Student: The target is an ArsR family transcriptional regulator from Thermodesulfobacteriota: METLAFFFKALADPTRLRILRCLTHGELCVCDIMAALDMPQSTVSRHLATLRHAGLVAGRRGGKWMYYRLAEQDSHLAGSVAEMLTGPGSPLHDFPEARGDESRLRHHFETKDAAKCD

The starting nanobody is: QVQLVESGGGLVQAGGSLRLSCAASGSTGGDNSMGWYRQAPGKERELVAAIDSEGFTEYADSVKGRFTISRDNAKNTVYLQMNSLKPEDTAVYYCNFDRLISVGGRAQGENYWGKGTPVTVSS

Predicted structure:
């Protein structure tokens, strides 16, 4: 019960839900997420750490930068919740914040060419 | 591969109106955003207006209430109705088509630009 309660506590935050929605596009680095949310690295990294500890995202090192993706879930319950929130037809796309985050992410990639954090 | 063809620019007096069009052809399917950016001499390119494939719009503060973007998905064409034009609106207007894609599991941008259409607003 404690692991499942922590999973839901990690979901109960607007910023973390916005991060999960951005990751529905695929793997992103911290700077991509910072740009999408218009938030400082310290804030984004703290929320990513909470999501990773809850098993909602997985991280990998790619050179000097950390990259994050949606994690696969081992339990049927966690898997059903994750699919509802981040799968095709995700309701997260319907919130007003999603439009702004999407726009900032697109503009970020326009200025970076090749979608690199450098 | 997406090709963009702009039209409708030109010279107009302050207070006048112009309508820009941008037709997209090629691989235009899926969720995407189309719109216009503008660049005046000595300034950075700035967003003017954008509209996504679901009809959600975005406007620069400087054009709100004066410019209207619309989209005909059947023709893959976007229109910018520019009313109450000011000399400050003088710029080259570029059509943009962009979408988010996944390549090898990594999210990336894919974007295309038109050649630009000049708009001059005389006082």
């Amino acid at each position: 019960m404690e692991t499942l309660a922590f999973f839901f506590k990690a979901l109960a935050d607007p910023t973390r839900l916005r991060i999960l929605r951005c990751l529905t596009h695929g793997e992103l680095c911290v700077c991509d997420i910072m740009a999408a949310l218009d938030m400082p690295q310290s804030t984004v990294s703290r929320h990513l750490a909470t999501l990773r500890h809850a098993g909602l995202v997985a991280g990998r090192r790619g050179g000097k930068w950390m990259y994050y993706r949606l994690a696969e879930q081992d339990s049927h319950l966690a898997g059903s919740v994750a699919e509802m929130l981040t799968g095709p037809g995700s309701p997260l796309h319907d919130f007003p914040e999603a439009r702004g985050d999407e726009s900032r992410l697109r503009h970020h990639f326009e200025t970076k060419d090749a979608a690199k954090c450098d | 591969q997406v090709q963009l063809v702009e039209s409708g620019g030109g010279l107009v007096q302050a207070g006048g109106s112009l309508r820009l069009s941008c037709a997209a052809s090629g691989s235009t399917g899926g969720d995407n955003s189309m719109g216009w950016y503008r660049q005046a001499p000595g300034k950075e390119r700035e967003l003017v207006a954008a509209i996504d494939s679901e009809g959600f719009t975005e406007y620069a503060d400087s054009v709100k209430g004066r410019f209207t973007i619309s989209r005909d998905n059947a023709k893959n064409t976007v229109y910018l109705q520019m009313n109450s034009l000011k000399p400050e609106d003088t710029a080259v207007y570029y059509c943009n088509f962009d979408r988010l894609i996944s390549v090898g599991g990594r999210a990336q941008g894919e974007n295309y630009w038109g050649k630009g259409t000049p708009v001059t607003v005389s006082s």

Tutor: Every structure and outcome here is computed, with effects on binding inferred from predicted complexes rather than measured.

Student: With residues numbered sequentially along each chain, what does A107S in CDR3 do?

Tutor: Predicted affinity is much lower. Binder Ala107 nestles against target His25, Gly26 and Leu28, and its backbone hydrogen-bonds with that of target Glu27. Serine leaves no reliable docking, perhaps because this niche accommodates a hydroxyl poorly.

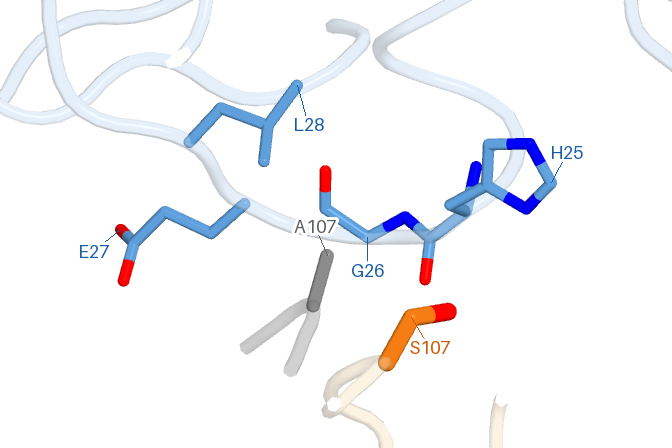
A107S overlaid on the earlier pose near target His25, Gly26, Glu27 and Leu28, with the old side chain gray, the new orange and the target blue. In every panel, a dashed line is a polar contact in that particular model; a bond that most other predictions lack is treated as absent in the text.

Student: What about R106E, next door?

Tutor: It lowers predicted affinity sharply. Binder Arg106 rests on target Tyr67, whereas the glutamate variant has no convincing binding mode. Negative charge may be unwelcome near target Glu27.

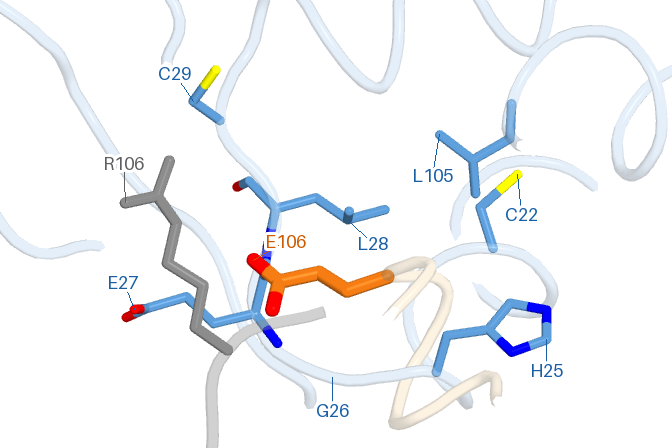
R106E overlaid on the earlier pose near target Glu27, Leu28 and Cys29.

Student: And G109K, further along CDR3?

Tutor: Predicted affinity is far lower. Binder Gly109 only grazes target Phe109, and with lysine the complex becomes uncertain. The loop may need glycine's small size or flexibility.

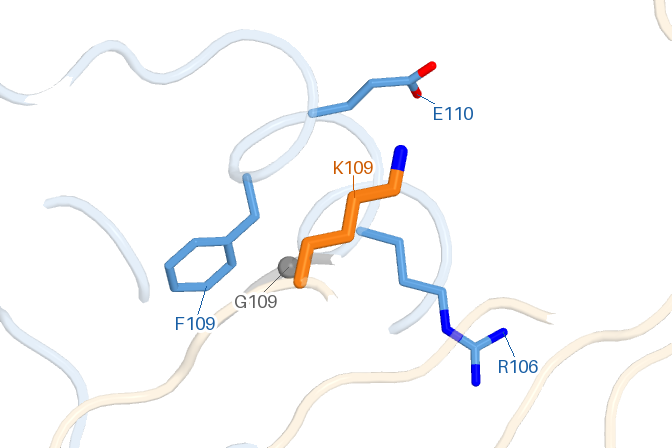
G109K with target Arg106, Phe109 and Glu110.

Student: How does S33A/D98T, in CDR1 and CDR3, fare?

Tutor: Predicted affinity is higher, making this the current lead. Both positions still touch target Arg106. Replacing binder Asp98 sacrifices a salt bridge to that arginine but removes a negative charge beside target Glu110. That trade may help, though neither change can be credited alone.

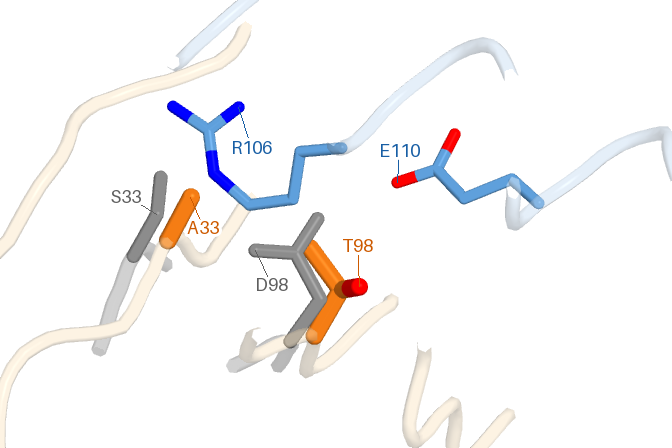
S33A/D98T with target Arg106 and Glu110.

Student: What does N96L, at the base of CDR3, do to that design?

Tutor: It gives much higher predicted affinity and joins the current lead. Asn96 hardly reached target Glu110, but leucine packs against it, probably along its carbon stem. Binder Tyr37 and Glu58 gain packing on target Thr111 and His107, respectively, and binder Arg106 forms a salt bridge with target Asp32. Binder Glu54 loses its salt bridge to target Arg99, so the interface seems to resettle.

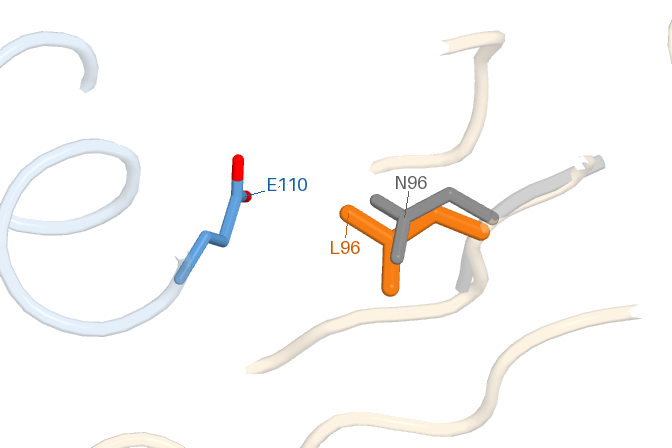
N96L with target Glu110.

Student: And N111G, late in CDR3?

Tutor: Predicted affinity is lower. Binder Asn111 hydrogen-bonds to the backbone of target Phe109 and lies against Glu110. Glycine loses the bond and most of that packing, and new hydrogen bonds elsewhere apparently cannot compensate.

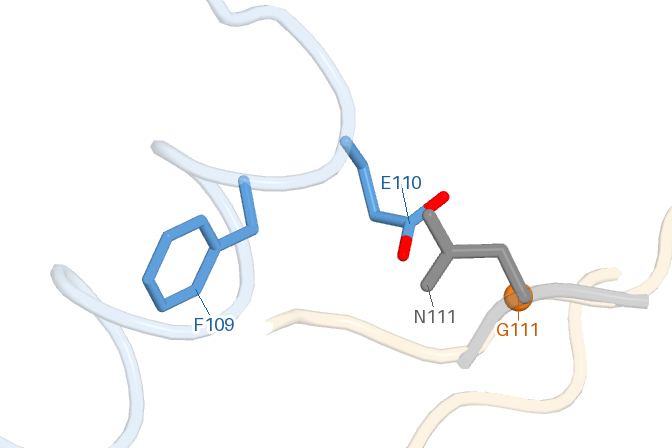
N111G with target Phe109 and Glu110.

Student: What comes of L100I in CDR3?

Tutor: This round yields higher predicted affinity, so the current lead takes on Ile100. It keeps leucine's contacts with target His25, Leu105 and Phe109 and adds target Arg106, although the salt bridge to target Asp32 disappears. Branching nearer the backbone may fit this largely hydrophobic patch better.

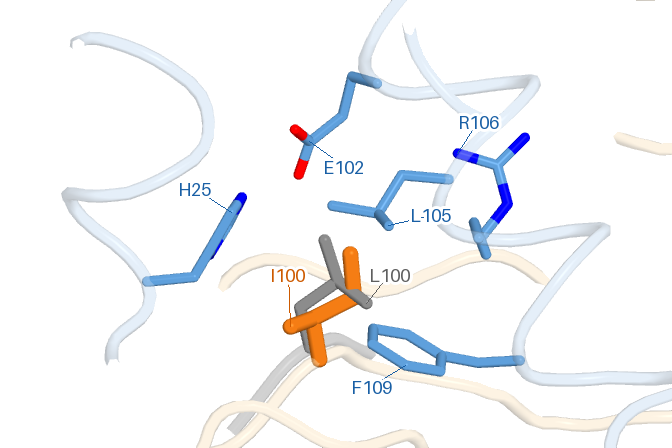
L100I with target His25, Leu105, Arg106 and Phe109.

Student: How about E54D in CDR2?

Tutor: Predicted affinity is about the same, and Glu54 stays. By now it only brushes target Arg99, so the shorter aspartate, which makes no lasting contact, probably gives up little.

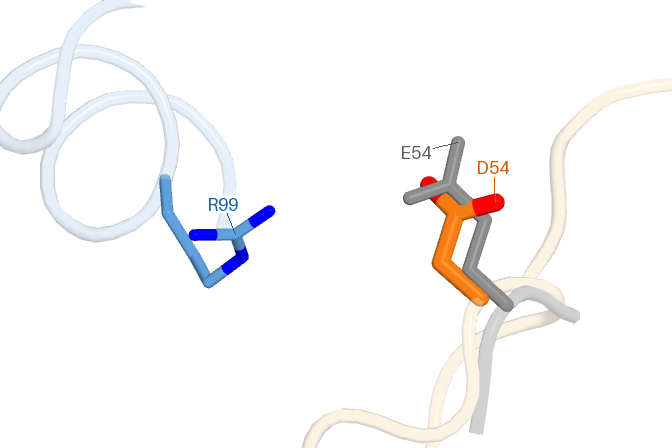
E54D with target Arg99.

Student: And the combination E54D/R106K?

Tutor: Again predicted affinity barely moves, and neither change is kept. Binder Asp54 stays off the target. Lys106 preserves the packing on target Tyr67 and avoids arginine's closeness to the positive target Arg60, without evident benefit.

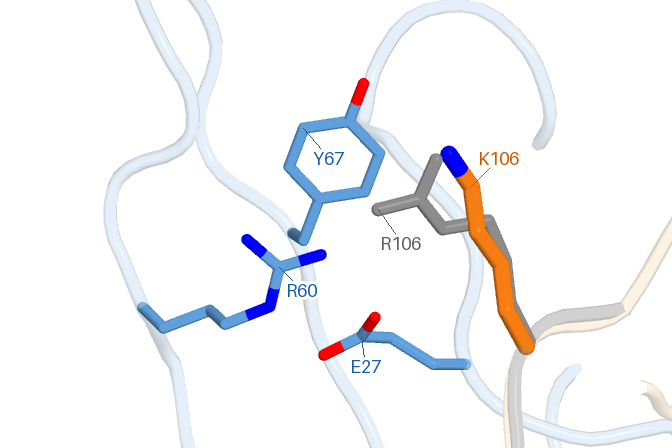
R106K with target Glu27, Arg60 and Tyr67.

Student: What happens with T98V?

Tutor: Predicted affinity is much lower. Binder Thr98 touches target Arg106 and Glu110, while valine holds only Glu110. The two are similar in shape, suggesting that a small polar side chain suits the space between these charges.

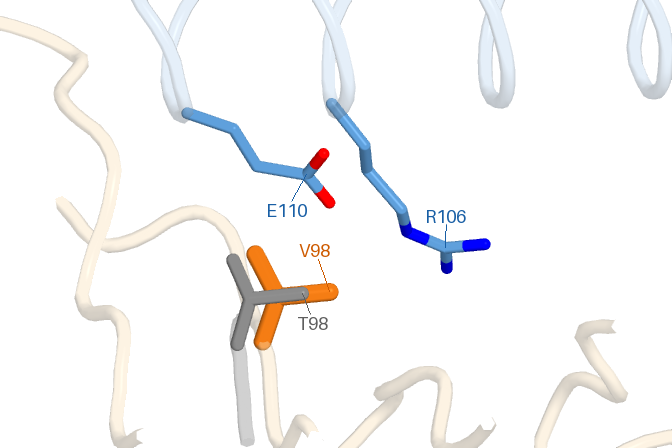
T98V with target Arg106 and Glu110.

Student: And R106K alone?

Tutor: Predicted affinity is essentially unchanged, so the binder keeps Arg106. Lysine also rests on target Tyr67, this time remaining near target Arg60. Considering glutamate's result, a long, positive side chain seems to be what matters.

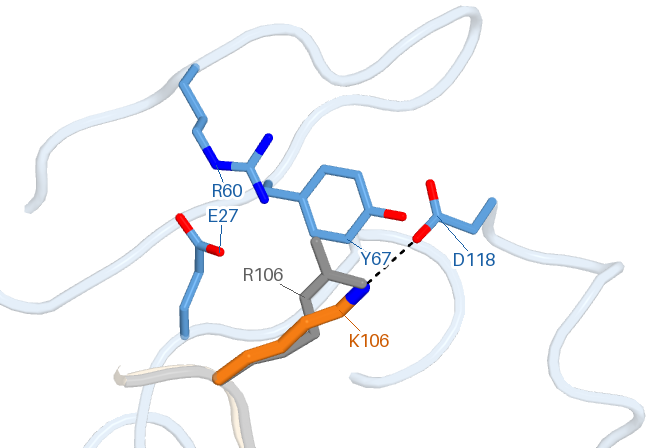
R106K with target Glu27, Arg60, Tyr67 and Asp118.

Student: What does A107H do?

Tutor: It makes predicted affinity far lower. Alanine's fit against target His25, Gly26 and Leu28 gives way to an uncertain complex. The ring probably needs more room than the backbone pairing with target Glu27 allows.

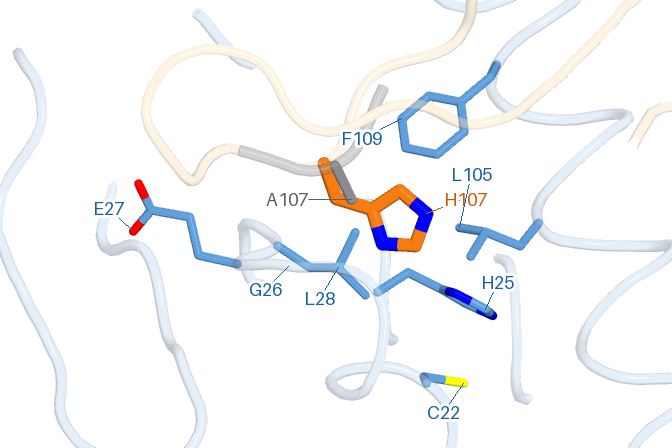
A107H overlaid on the earlier pose near target His25, Gly26, Glu27 and Leu28.

Student: How does G109T turn out?

Tutor: Predicted affinity ends up much lower. Threonine packs on target Phe109 more than glycine did, but binder Asn111 loses its bond to that residue's backbone, and binder Glu58 lets go of target His107. One added contact appears to displace more valuable ones.

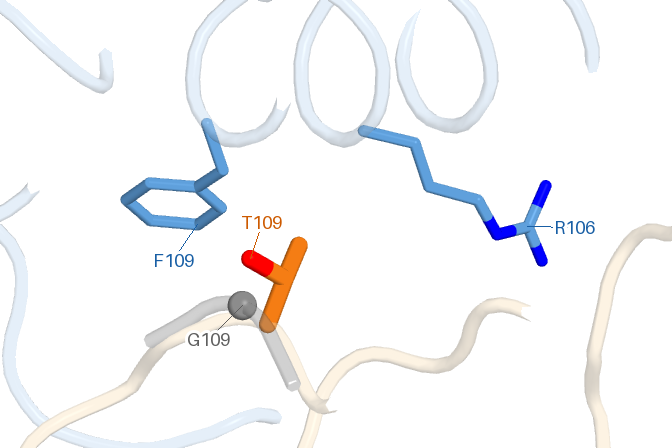
G109T with target Arg106 and Phe109.

Student: And T98Y?

Tutor: Far lower predicted affinity follows. Tyrosine retains target Arg106 and Glu110 and reaches Phe109, yet binder Asn111 again loses its hydrogen bond. The ring may crowd a space that threonine fits neatly.

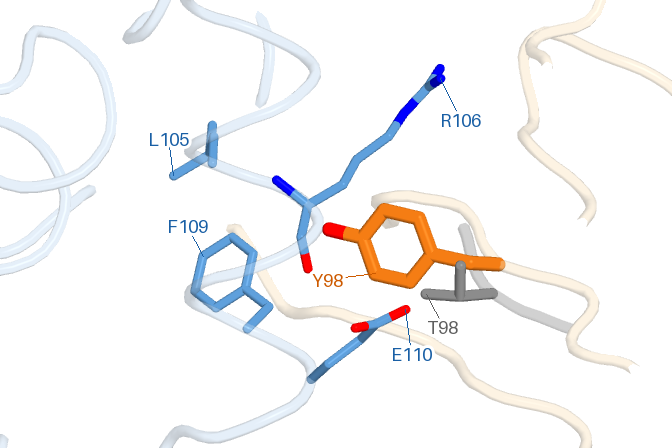
T98Y with target Leu105, Arg106, Phe109 and Glu110.

Student: What about I101Y in CDR3?

Tutor: Predicted affinity is lower. Binder Ile101 just skims target His25, and tyrosine makes no consistent contact. So small a difference in contacts does not really explain the decline.

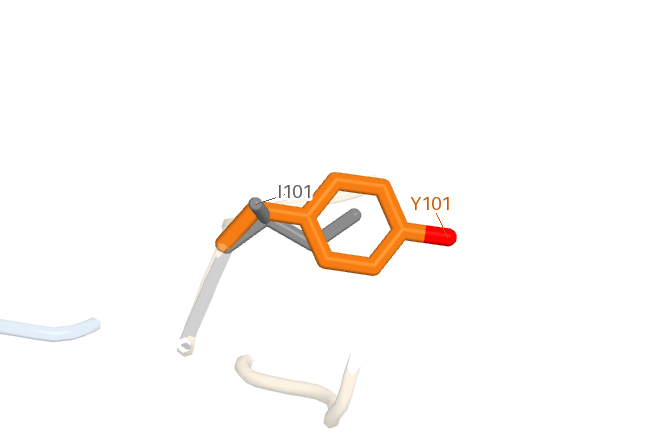
I101Y, with no target residue near enough to draw.

Student: What is the effect of A33G/G109S?

Tutor: The pair has much lower predicted affinity. Binder Gly33 gives up most of alanine's contact with target Arg106. Ser109 packs on target Phe109, while binder Asn111 loses its hydrogen bond and Thr98 leaves target Glu110. This resembles G109T, but either change could be responsible.

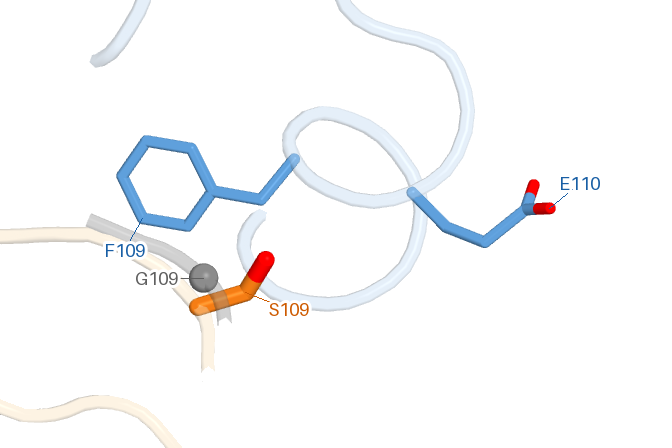
G109S with target Phe109 and Glu110.

Student: And A107F?

Tutor: Predicted affinity is again far lower. Phenylalanine leaves no trustworthy complex in place of alanine's fit beside target His25, Gly26 and Leu28. Taken with serine and histidine, this suggests a site wanting something both small and nonpolar.

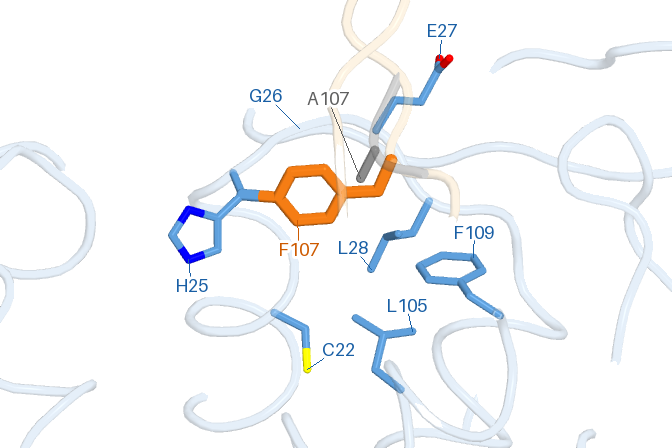
A107F overlaid on the earlier pose near target His25, Gly26, Glu27 and Leu28.

Student: Which design is best overall?

Tutor: The one carrying S33A/N96L/D98T/L100I, with a confidently modelled interface and much higher predicted affinity than the start: QVQLVESGGGLVQAGGSLRLSCAASGSTGGDNAMGWYRQAPGKERELVAAIDSEGFTEYADSVKGRFTISRDNAKNTVYLQMNSLKPEDTAVYYCLFTRIISVGGRAQGENYWGKGTPVTVSS

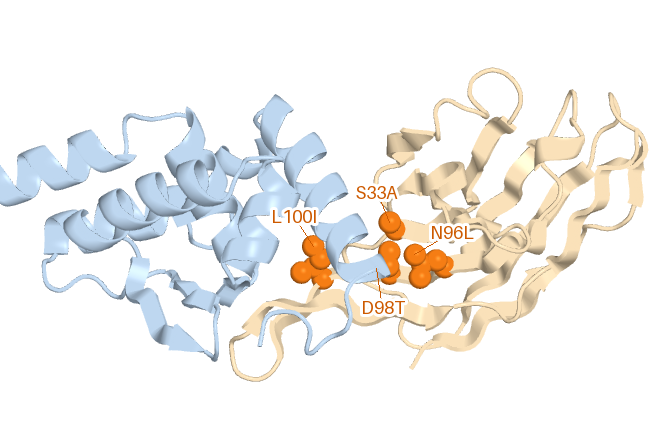
The whole final complex, with the target pale blue, the binder pale orange and side chains differing from the start as orange spheres.

Student: So what does this target want from a binder?

Tutor: The predictions favor a close fit along the target helix from Arg99 to Thr111. On the binder, that means hydrophobic Leu96 against target Glu110, small polar Thr98 between target Arg106 and Glu110, and branched Ile100 on target His25, Leu105, Arg106 and Phe109. Binder Asn111 bonds to the backbone of target Phe109, and Ala33, adopted together with Thr98, touches target Arg106. Binder Tyr37, Leu47, Phe56 and Glu58 also line this helix, though none was varied.

At the neighboring target strand, the predictions favor binder Gly105 and Ala107 pairing backbones with target Glu27, and arginine or lysine at binder position 106 against target Tyr67. They disfavor glutamate at that position, larger or polar replacements for binder Ala107, valine or tyrosine at 98, glycine at 111, tyrosine at 101, and adding a side chain to Gly109, even one that makes a new contact.